# Substitutions in a nanobody designed against a response regulator

The target was a response regulator transcription factor from Alphaproteobacteria.

Target sequence, possibly one domain of the protein: MPALDAIAALFGLTAAERRVAGHVAAGLTRKEIAAAGGVSDGTVKSQLATIFDKTGTGDQRELELLMRELSPPLRSS

Starting nanobody, numbered sequentially along the chain: EVQLVESGGGLVQPGGSLRLSCAASGYTSSIIVMGWYRQAPGKGREFVAAISDDGVTIYADSVKGRFTISRDNSKNTVYLQMNSLRAEDTAVYYCAAYARRSSPRRYWGQGTQVTVSS

Structure prediction before any mutation:
């Protein structure tokens, strides 16, 4: 959503990489991401490796945590 | 390996301003994003602001419009201009750097105390 676009711009993600990162933040597996994008598992693996390099993360769980950390939480008030 | 050194913290009255600095040294070519987090007593660490090497910024909603992050790439230094400070801004402010192809992949400074006291 709006935070995803800002986070993607922050780390220099392409539109395709932004979509993959958004799916990671939503908790999708690599196979589910491949299915959603209509691409091979190998393509998603390559996209994730590039995203990890660009975001300074080491794996998909670390990326998910980063995405949630940078998204503004809903606060009561 | 990257080292981060914060400075500029202190005691300020509500409505006042402070400017934090964070200088990065070491293998700084691996740094892709720099930013600030804060931790108030008894609370978890909270994201404040971040800036990319090409100047894209994001801010937590709680500081938007009051804080401005900036970066001097020639000095590998990030700044946080904090205006209209409130008591709830009282915290230890930590500089963070996100590094590509590094271990660890995220670096932290030692923190600088900001106290807003009425």
């Amino acid at each position: 959503m709006p935070a995803l676009d800002a986070i993607a711009a922050l780390f220099g993600l392409t539109a395709a990489e932004r979509r993959v990162a958004g799916h990671v933040a939503a908790g999708l597996t690599r196979k589910e991401i491949a299915a959603a994008g209509g691409v091979s598992d190998g393509t998603v693996k390559s996209q994730l490796a590039t995203i990890f390099d660009k975001t300074g993360t080491g794996d998909q769980r670390e990326l998910e945590l980063l995405m949630r950390e940078l998204s503004p939480p809903l606060r009561s008030s | 390996e990257v080292q981060l050194v914060e400075s500029g913290g202190g005691l300020v009255q509500p409505g006042g301003s402070l400017r934090l600095s964070c200088a990065a040294s070491g293998y700084t070519s691996s740094i892709i994003v720099m930013g600030w987090y804060r931790q108030a007593p008894g609370k978890g660490r909270e994201f404040v602001a971040a800036i990319s090497d090409d100047g894209v910024t994001i801010y937590a909603d709680s500081v938007k419009g009051r804080f401005t992050i900036s970066r001097d790439n020639s000095k590998n230094t990030v700044y946080l201009q904090m205006n209209s400070l409130r008591a709830e801004d009282t915290a230890v402010y930590y500089c963070a750097a996100y590094a590509r192809r590094s271990s660890p992949r995220r670096y932290w400074g030692q923190g600088t105390q900001v106290t807003v006291s009425s």

Every structure and effect on binding described here was computed, not measured.

1. Changing the nanobody's serine 52 to valine and arginine 105 to threonine was predicted to diminish binding greatly relative to the starting design, which served as the reference. Ser52 in CDR2 had rested against target Leu10, and Arg105 in CDR3 against the target loop of Gly56, Thr57 and Gly58. The variant could not be placed reliably on the target, so its contacts were unknown.

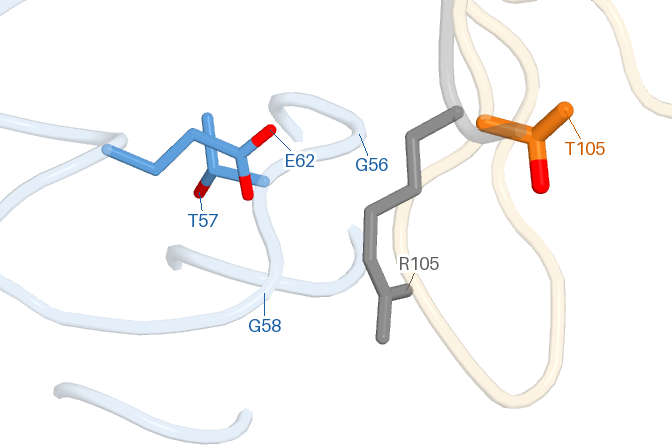
Arginine 105 to threonine, overlaid on the reference near target Gly56, Thr57 and Gly58, with the old side chain gray, the new one orange and target residues blue. In every panel, a dashed line is a polar contact in that particular model; the text counts only contacts that most of the models share.

2. With isoleucine 51 changed to leucine and arginine 106 to glutamate, predicted affinity fell sharply. Ile51 in CDR2 had only grazed target Leu10, whereas Arg106 in CDR3 had formed a salt bridge with target Glu69. No dependable complex emerged, but replacing an attractive pair with two negative charges was a plausible cause.

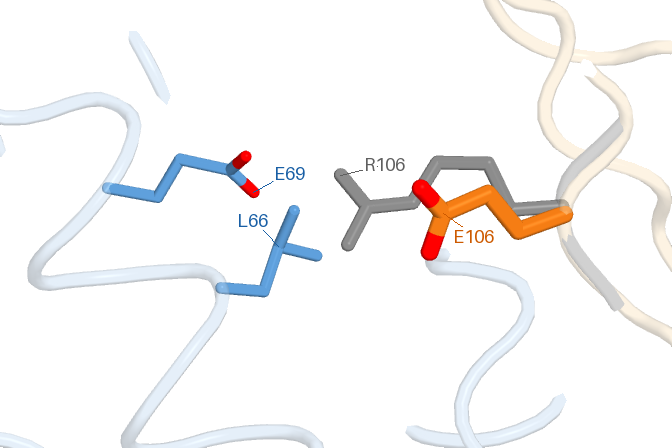
Arginine 106 to glutamate, overlaid on the reference near target Leu66 and Glu69.

3. Serine 52 to valine, paired with arginine 106 to lysine, was predicted to be severely damaging. The binding geometry was uncertain. Because lysine kept the charge that complemented target Glu69, suspicion fell on valine, whose branched side chain may have fitted poorly beside target Leu10.

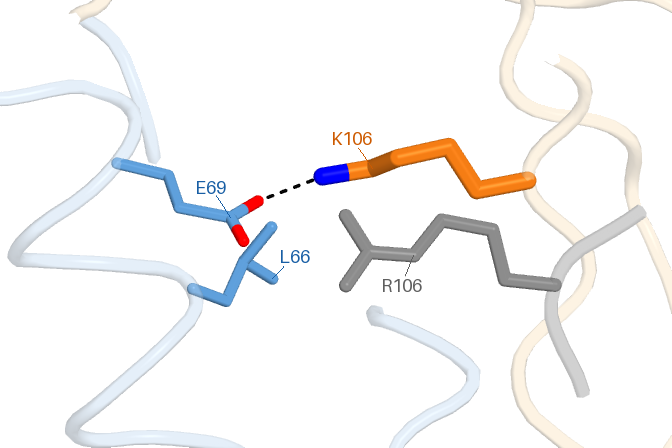
Arginine 106 to lysine, with target Leu66 and Glu69.

4. In CDR3, alanine 99 to serine and arginine 101 to phenylalanine left predicted affinity essentially unchanged, and the reference was retained. Residue 99 brushed target Gly56 in both designs. Phe101 gave up arginine's salt bridge to target Asp53 and scarcely reached that residue, suggesting that this charge pair contributed little.

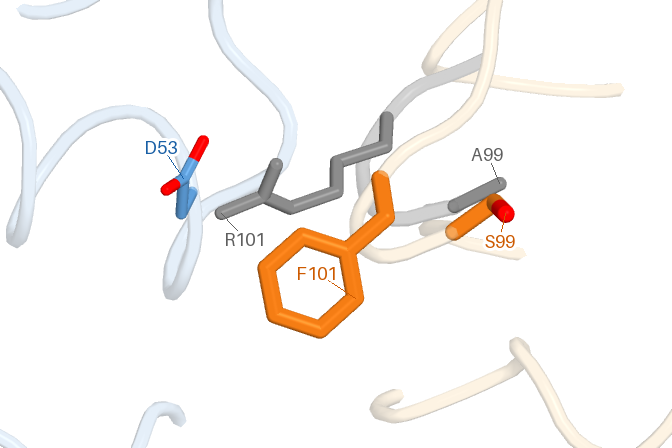
Arginine 101 to phenylalanine and alanine 99 to serine, with target Asp53.

5. Valine 33 to leucine in CDR1 and alanine 50 to tryptophan in CDR2 were together predicted to diminish binding. Both original residues had packed against target Leu10, and Val33 also against target Phe11. The variant had no clear placement, perhaps because the larger side chains crowded this hydrophobic helix surface.

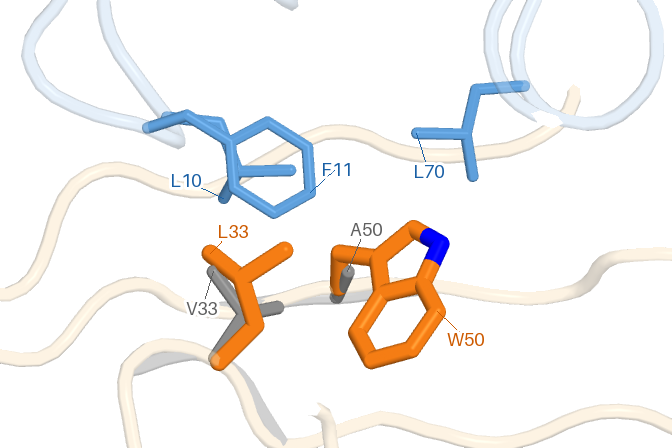
Valine 33 to leucine and alanine 50 to tryptophan, overlaid on the reference near target Leu10, Phe11 and Leu70.

6. Predicted affinity fell steeply on changing isoleucine 32 to glutamate and valine 33 to tyrosine. In CDR1, Ile32 had contacted target Phe11, Lys54 and Thr55, while Val33 lay against target Leu10 and Phe11. A new charge and a bulky ring may have suited this largely nonpolar patch poorly, although no reliable structure showed how.

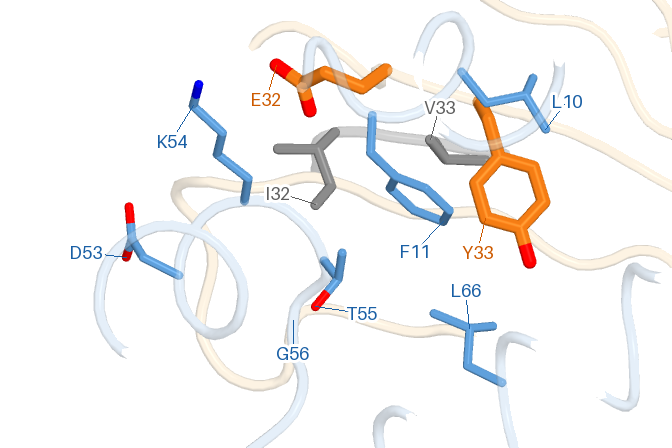
Isoleucine 32 to glutamate and valine 33 to tyrosine, with target Leu10, Phe11, Lys54 and Thr55.

7. The CDR2 substitutions valine 56 to glutamine and isoleucine 58 to valine were predicted to be damaging. Val56 had covered target Ala9 and Leu10, and Ile58 had reached target Ala6, Leu10 and Leu70. The new contacts were unresolved, but added polarity at one position and a shorter side chain at the other could have weakened hydrophobic packing.

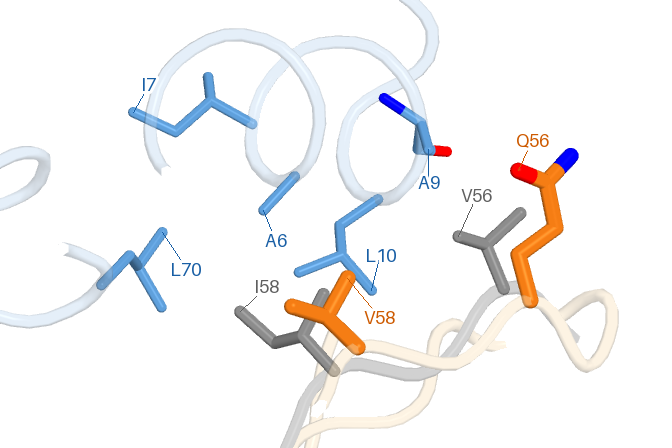
Isoleucine 58 to valine and valine 56 to glutamine, with target Ala6, Ala9, Leu10 and Leu70.

8. Isoleucine 32 to serine and isoleucine 58 to leucine were predicted to boost binding, and this variant became the reference. Ser32 kept only a faint contact with target Lys54, while Leu58 held target Leu10 and Leu70 but lost Ala6. These reduced contacts did not explain the gain. Leucine's different branching may have fitted better, but neither substitution was tried alone.

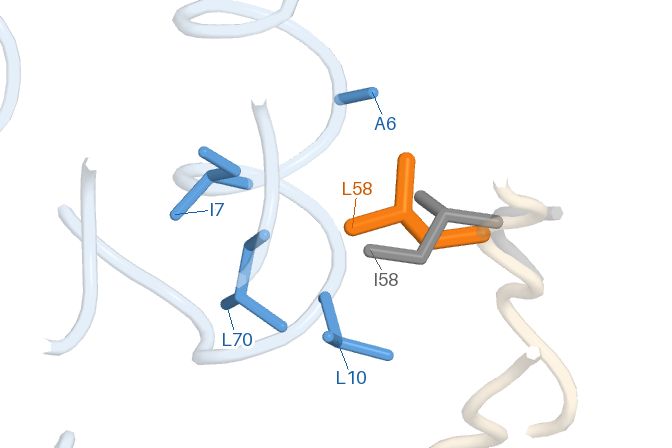
Isoleucine 58 to leucine, with target Ala6, Ile7, Leu10 and Leu70.

9. When isoleucine 51 was changed to tyrosine and tyrosine 98 to proline, predicted affinity fell. Ile51 had been marginal to the interface, but Tyr98 in CDR3 had packed against target Phe11 and Leu66. The complex could not be modelled with confidence. Proline removed the aromatic ring and, by restricting the backbone, may also have distorted the base of the loop.

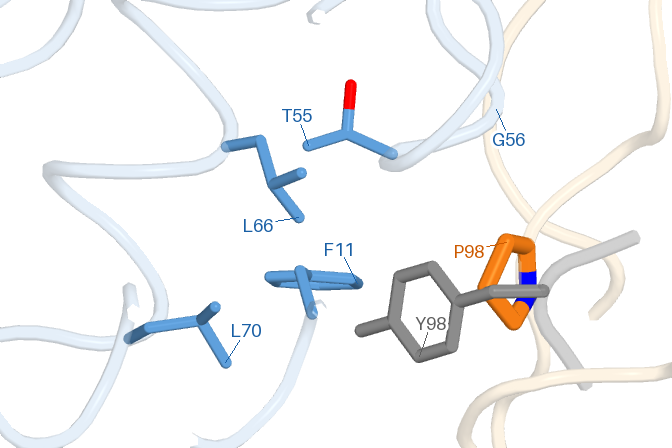
Tyrosine 98 to proline, with target Phe11, Thr55, Leu66 and Leu70.

10. Arginine 105 to tyrosine with arginine 106 to lysine was predicted to diminish binding. Tyr105 still lay against target Gly56 and Thr57 but no longer reached Gly58, and Lys106 preserved the salt bridge to target Glu69. The cost could have come from reduced coverage of the loop or from lysine's more limited hydrogen bonding.

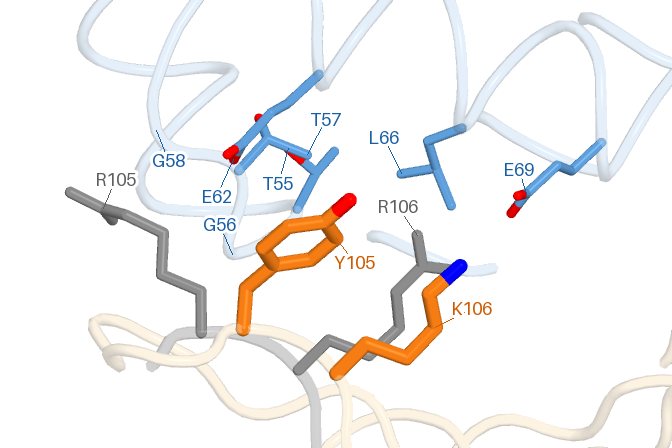
Arginine 105 to tyrosine and arginine 106 to lysine, with target Gly56, Thr57, Gly58 and Glu69.

11. Serine 52 to isoleucine and arginine 101 to asparagine produced a large fall in predicted affinity. Arg101 had made a backbone hydrogen bond and a salt bridge with target Asp53; the variant had no trustworthy placement. Since losing that arginine had been tolerated in trial 4, a branched residue at position 52, crowding target Leu10, was the likelier cause.

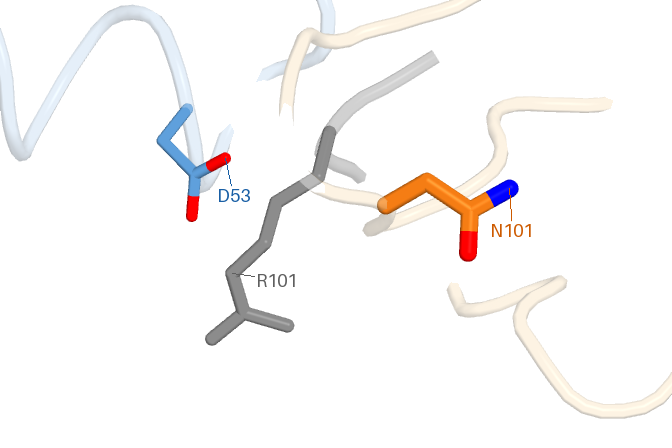
Arginine 101 to asparagine, overlaid on the reference near target Asp53.

12. Changing tyrosine 98 to phenylalanine and serine 103 to glycine was predicted to be advantageous, and both substitutions entered the reference. Phe98 kept the packing against target Phe11 and Leu66, while residue 103 had no consistent target contact before or after. The contacts thus offered no explanation. Removing a hydroxyl may have suited the nonpolar patch, or glycine may have relaxed CDR3.

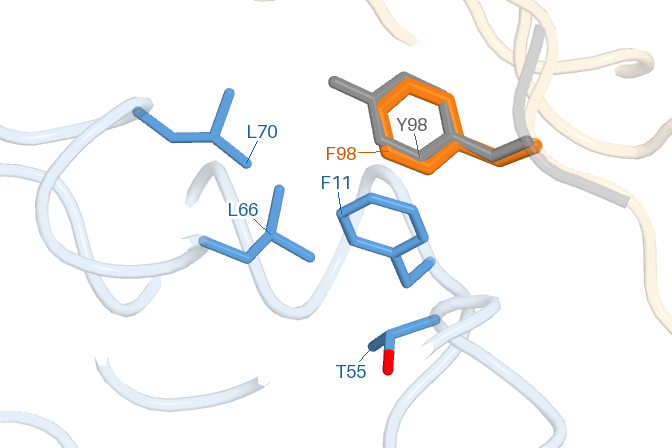
Tyrosine 98 to phenylalanine, with target Phe11, Thr55, Leu66 and Leu70.

13. Valine 33 to lysine and arginine 101 to phenylalanine were predicted to be damaging. Lys33 still met target Leu10 and Phe11, and Phe101 lost what had become a glancing contact with target Asp53. Elsewhere, nanobody Leu58 gained target Ala6 and Ile7, and Arg105 formed a salt bridge with target Glu62, but Ser52 lost target Leu10 and Phe98 lost target Leu66. A long, charged side chain on the hydrophobic patch may have forced this rearrangement.

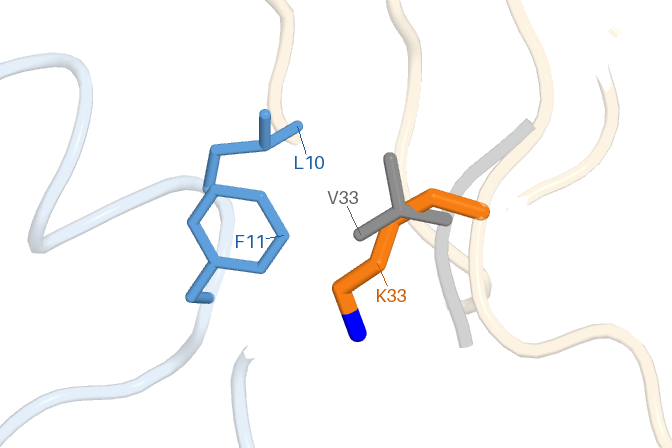
Valine 33 to lysine, with target Leu10 and Phe11.

14. With valine 56 changed to alanine and proline 104 to glycine, predicted affinity rose, giving a new reference. Nanobody Ala56 kept target Ala9 but released Leu10. In CDR3, Pro104 had made no lasting contact, whereas Gly104 formed a hydrogen bond with target Gly56, backbone to backbone. Nanobody Ser102 also bonded to the Gly56 backbone, and the backbone of Arg101 to that of target Asp53. Glycine has the flexibility and amide hydrogen that proline lacks, which probably helped CDR3 settle against the target.

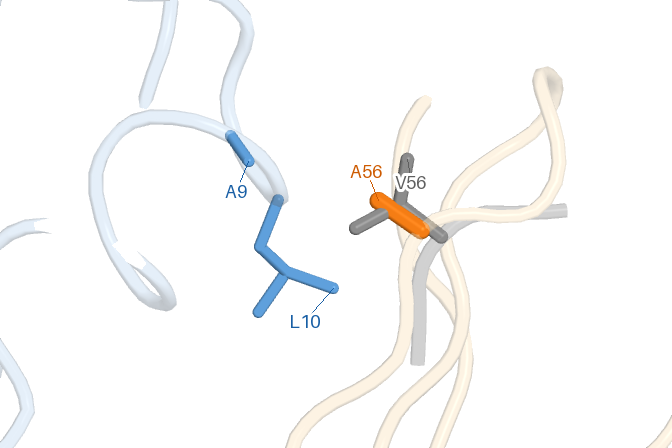
Valine 56 to alanine, with target Ala9 and Leu10.

15. Arginine 100 to lysine and glycine 104 to tyrosine were predicted to diminish binding. In CDR3, residue 100 only skimmed target Asp53 and Lys54 in either form. Tyr104 made no stable contact, and the hydrogen bonds from positions 102 and 104 to target Gly56 both disappeared, suggesting that this loop conformation depended on glycine.

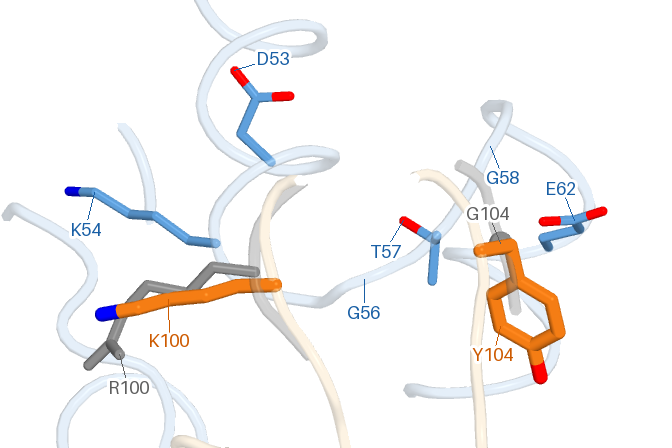
Glycine 104 to tyrosine and arginine 100 to lysine, with target Asp53, Lys54, Gly56 and Thr57.

16. After glycine 104 was changed to lysine and arginine 106 to threonine, predicted affinity fell sharply. Lys104 lightly touched target Gly56, Thr57, Gly58 and Glu62, and both hydrogen bonds to Gly56 were again lost. Short, neutral Thr106 also lost the salt bridge to target Glu69, which may explain why the fall exceeded that in trial 15.

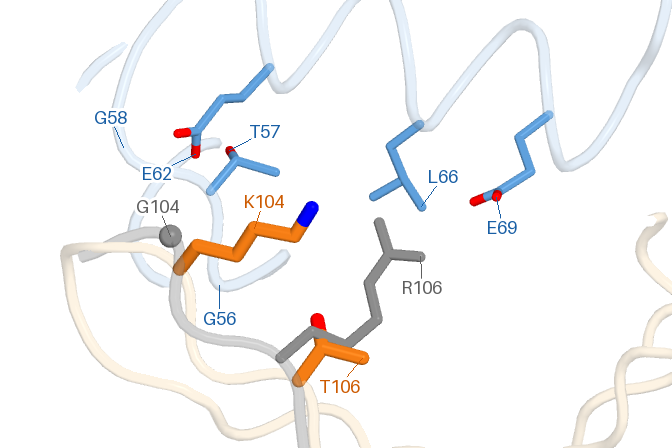
Glycine 104 to lysine and arginine 106 to threonine, with target Gly56, Thr57, Glu62 and Glu69.

The best design overall came from trial 14. It combined isoleucine 32 to serine, valine 56 to alanine, isoleucine 58 to leucine, tyrosine 98 to phenylalanine, serine 103 to glycine and proline 104 to glycine. Its predicted binding was far better than that of the starting nanobody, and its interface was modelled with moderate confidence.

Final sequence: EVQLVESGGGLVQPGGSLRLSCAASGYTSSISVMGWYRQAPGKGREFVAAISDDGATLYADSVKGRFTISRDNSKNTVYLQMNSLRAEDTAVYYCAAFARRSGGRRYWGQGTQVTVSS

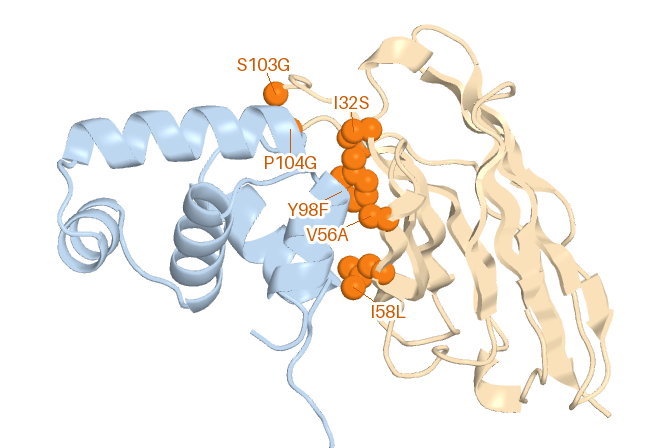
The final complex, with the target pale blue, the nanobody pale orange and side chains that differ from the start as orange spheres.

The predictions favored closely fitted, mostly nonpolar residues against the target's helices: Val33, Ala50, Ser52 and Leu58 around target Leu10, Ala56 on target Ala9, Phe98 on target Phe11 and Leu66, and framework Phe47 on target Leu70. They also favored two polar anchors. Target Glu69 took a salt bridge from Arg106 and a hydrogen bond from framework Tyr37, while the target backbone at Asp53 and Gly56 bonded to nanobody residues 101, 102 and 104, with glycine preferred at 104.

Because substitutions came in pairs, individual preferences remained inferences. On that basis, the predictions favored avoiding bulk or charge at nanobody position 33, a large ring at 50, branched side chains at 52, proline at 98, large residues at 104 and the loss of arginine at 106.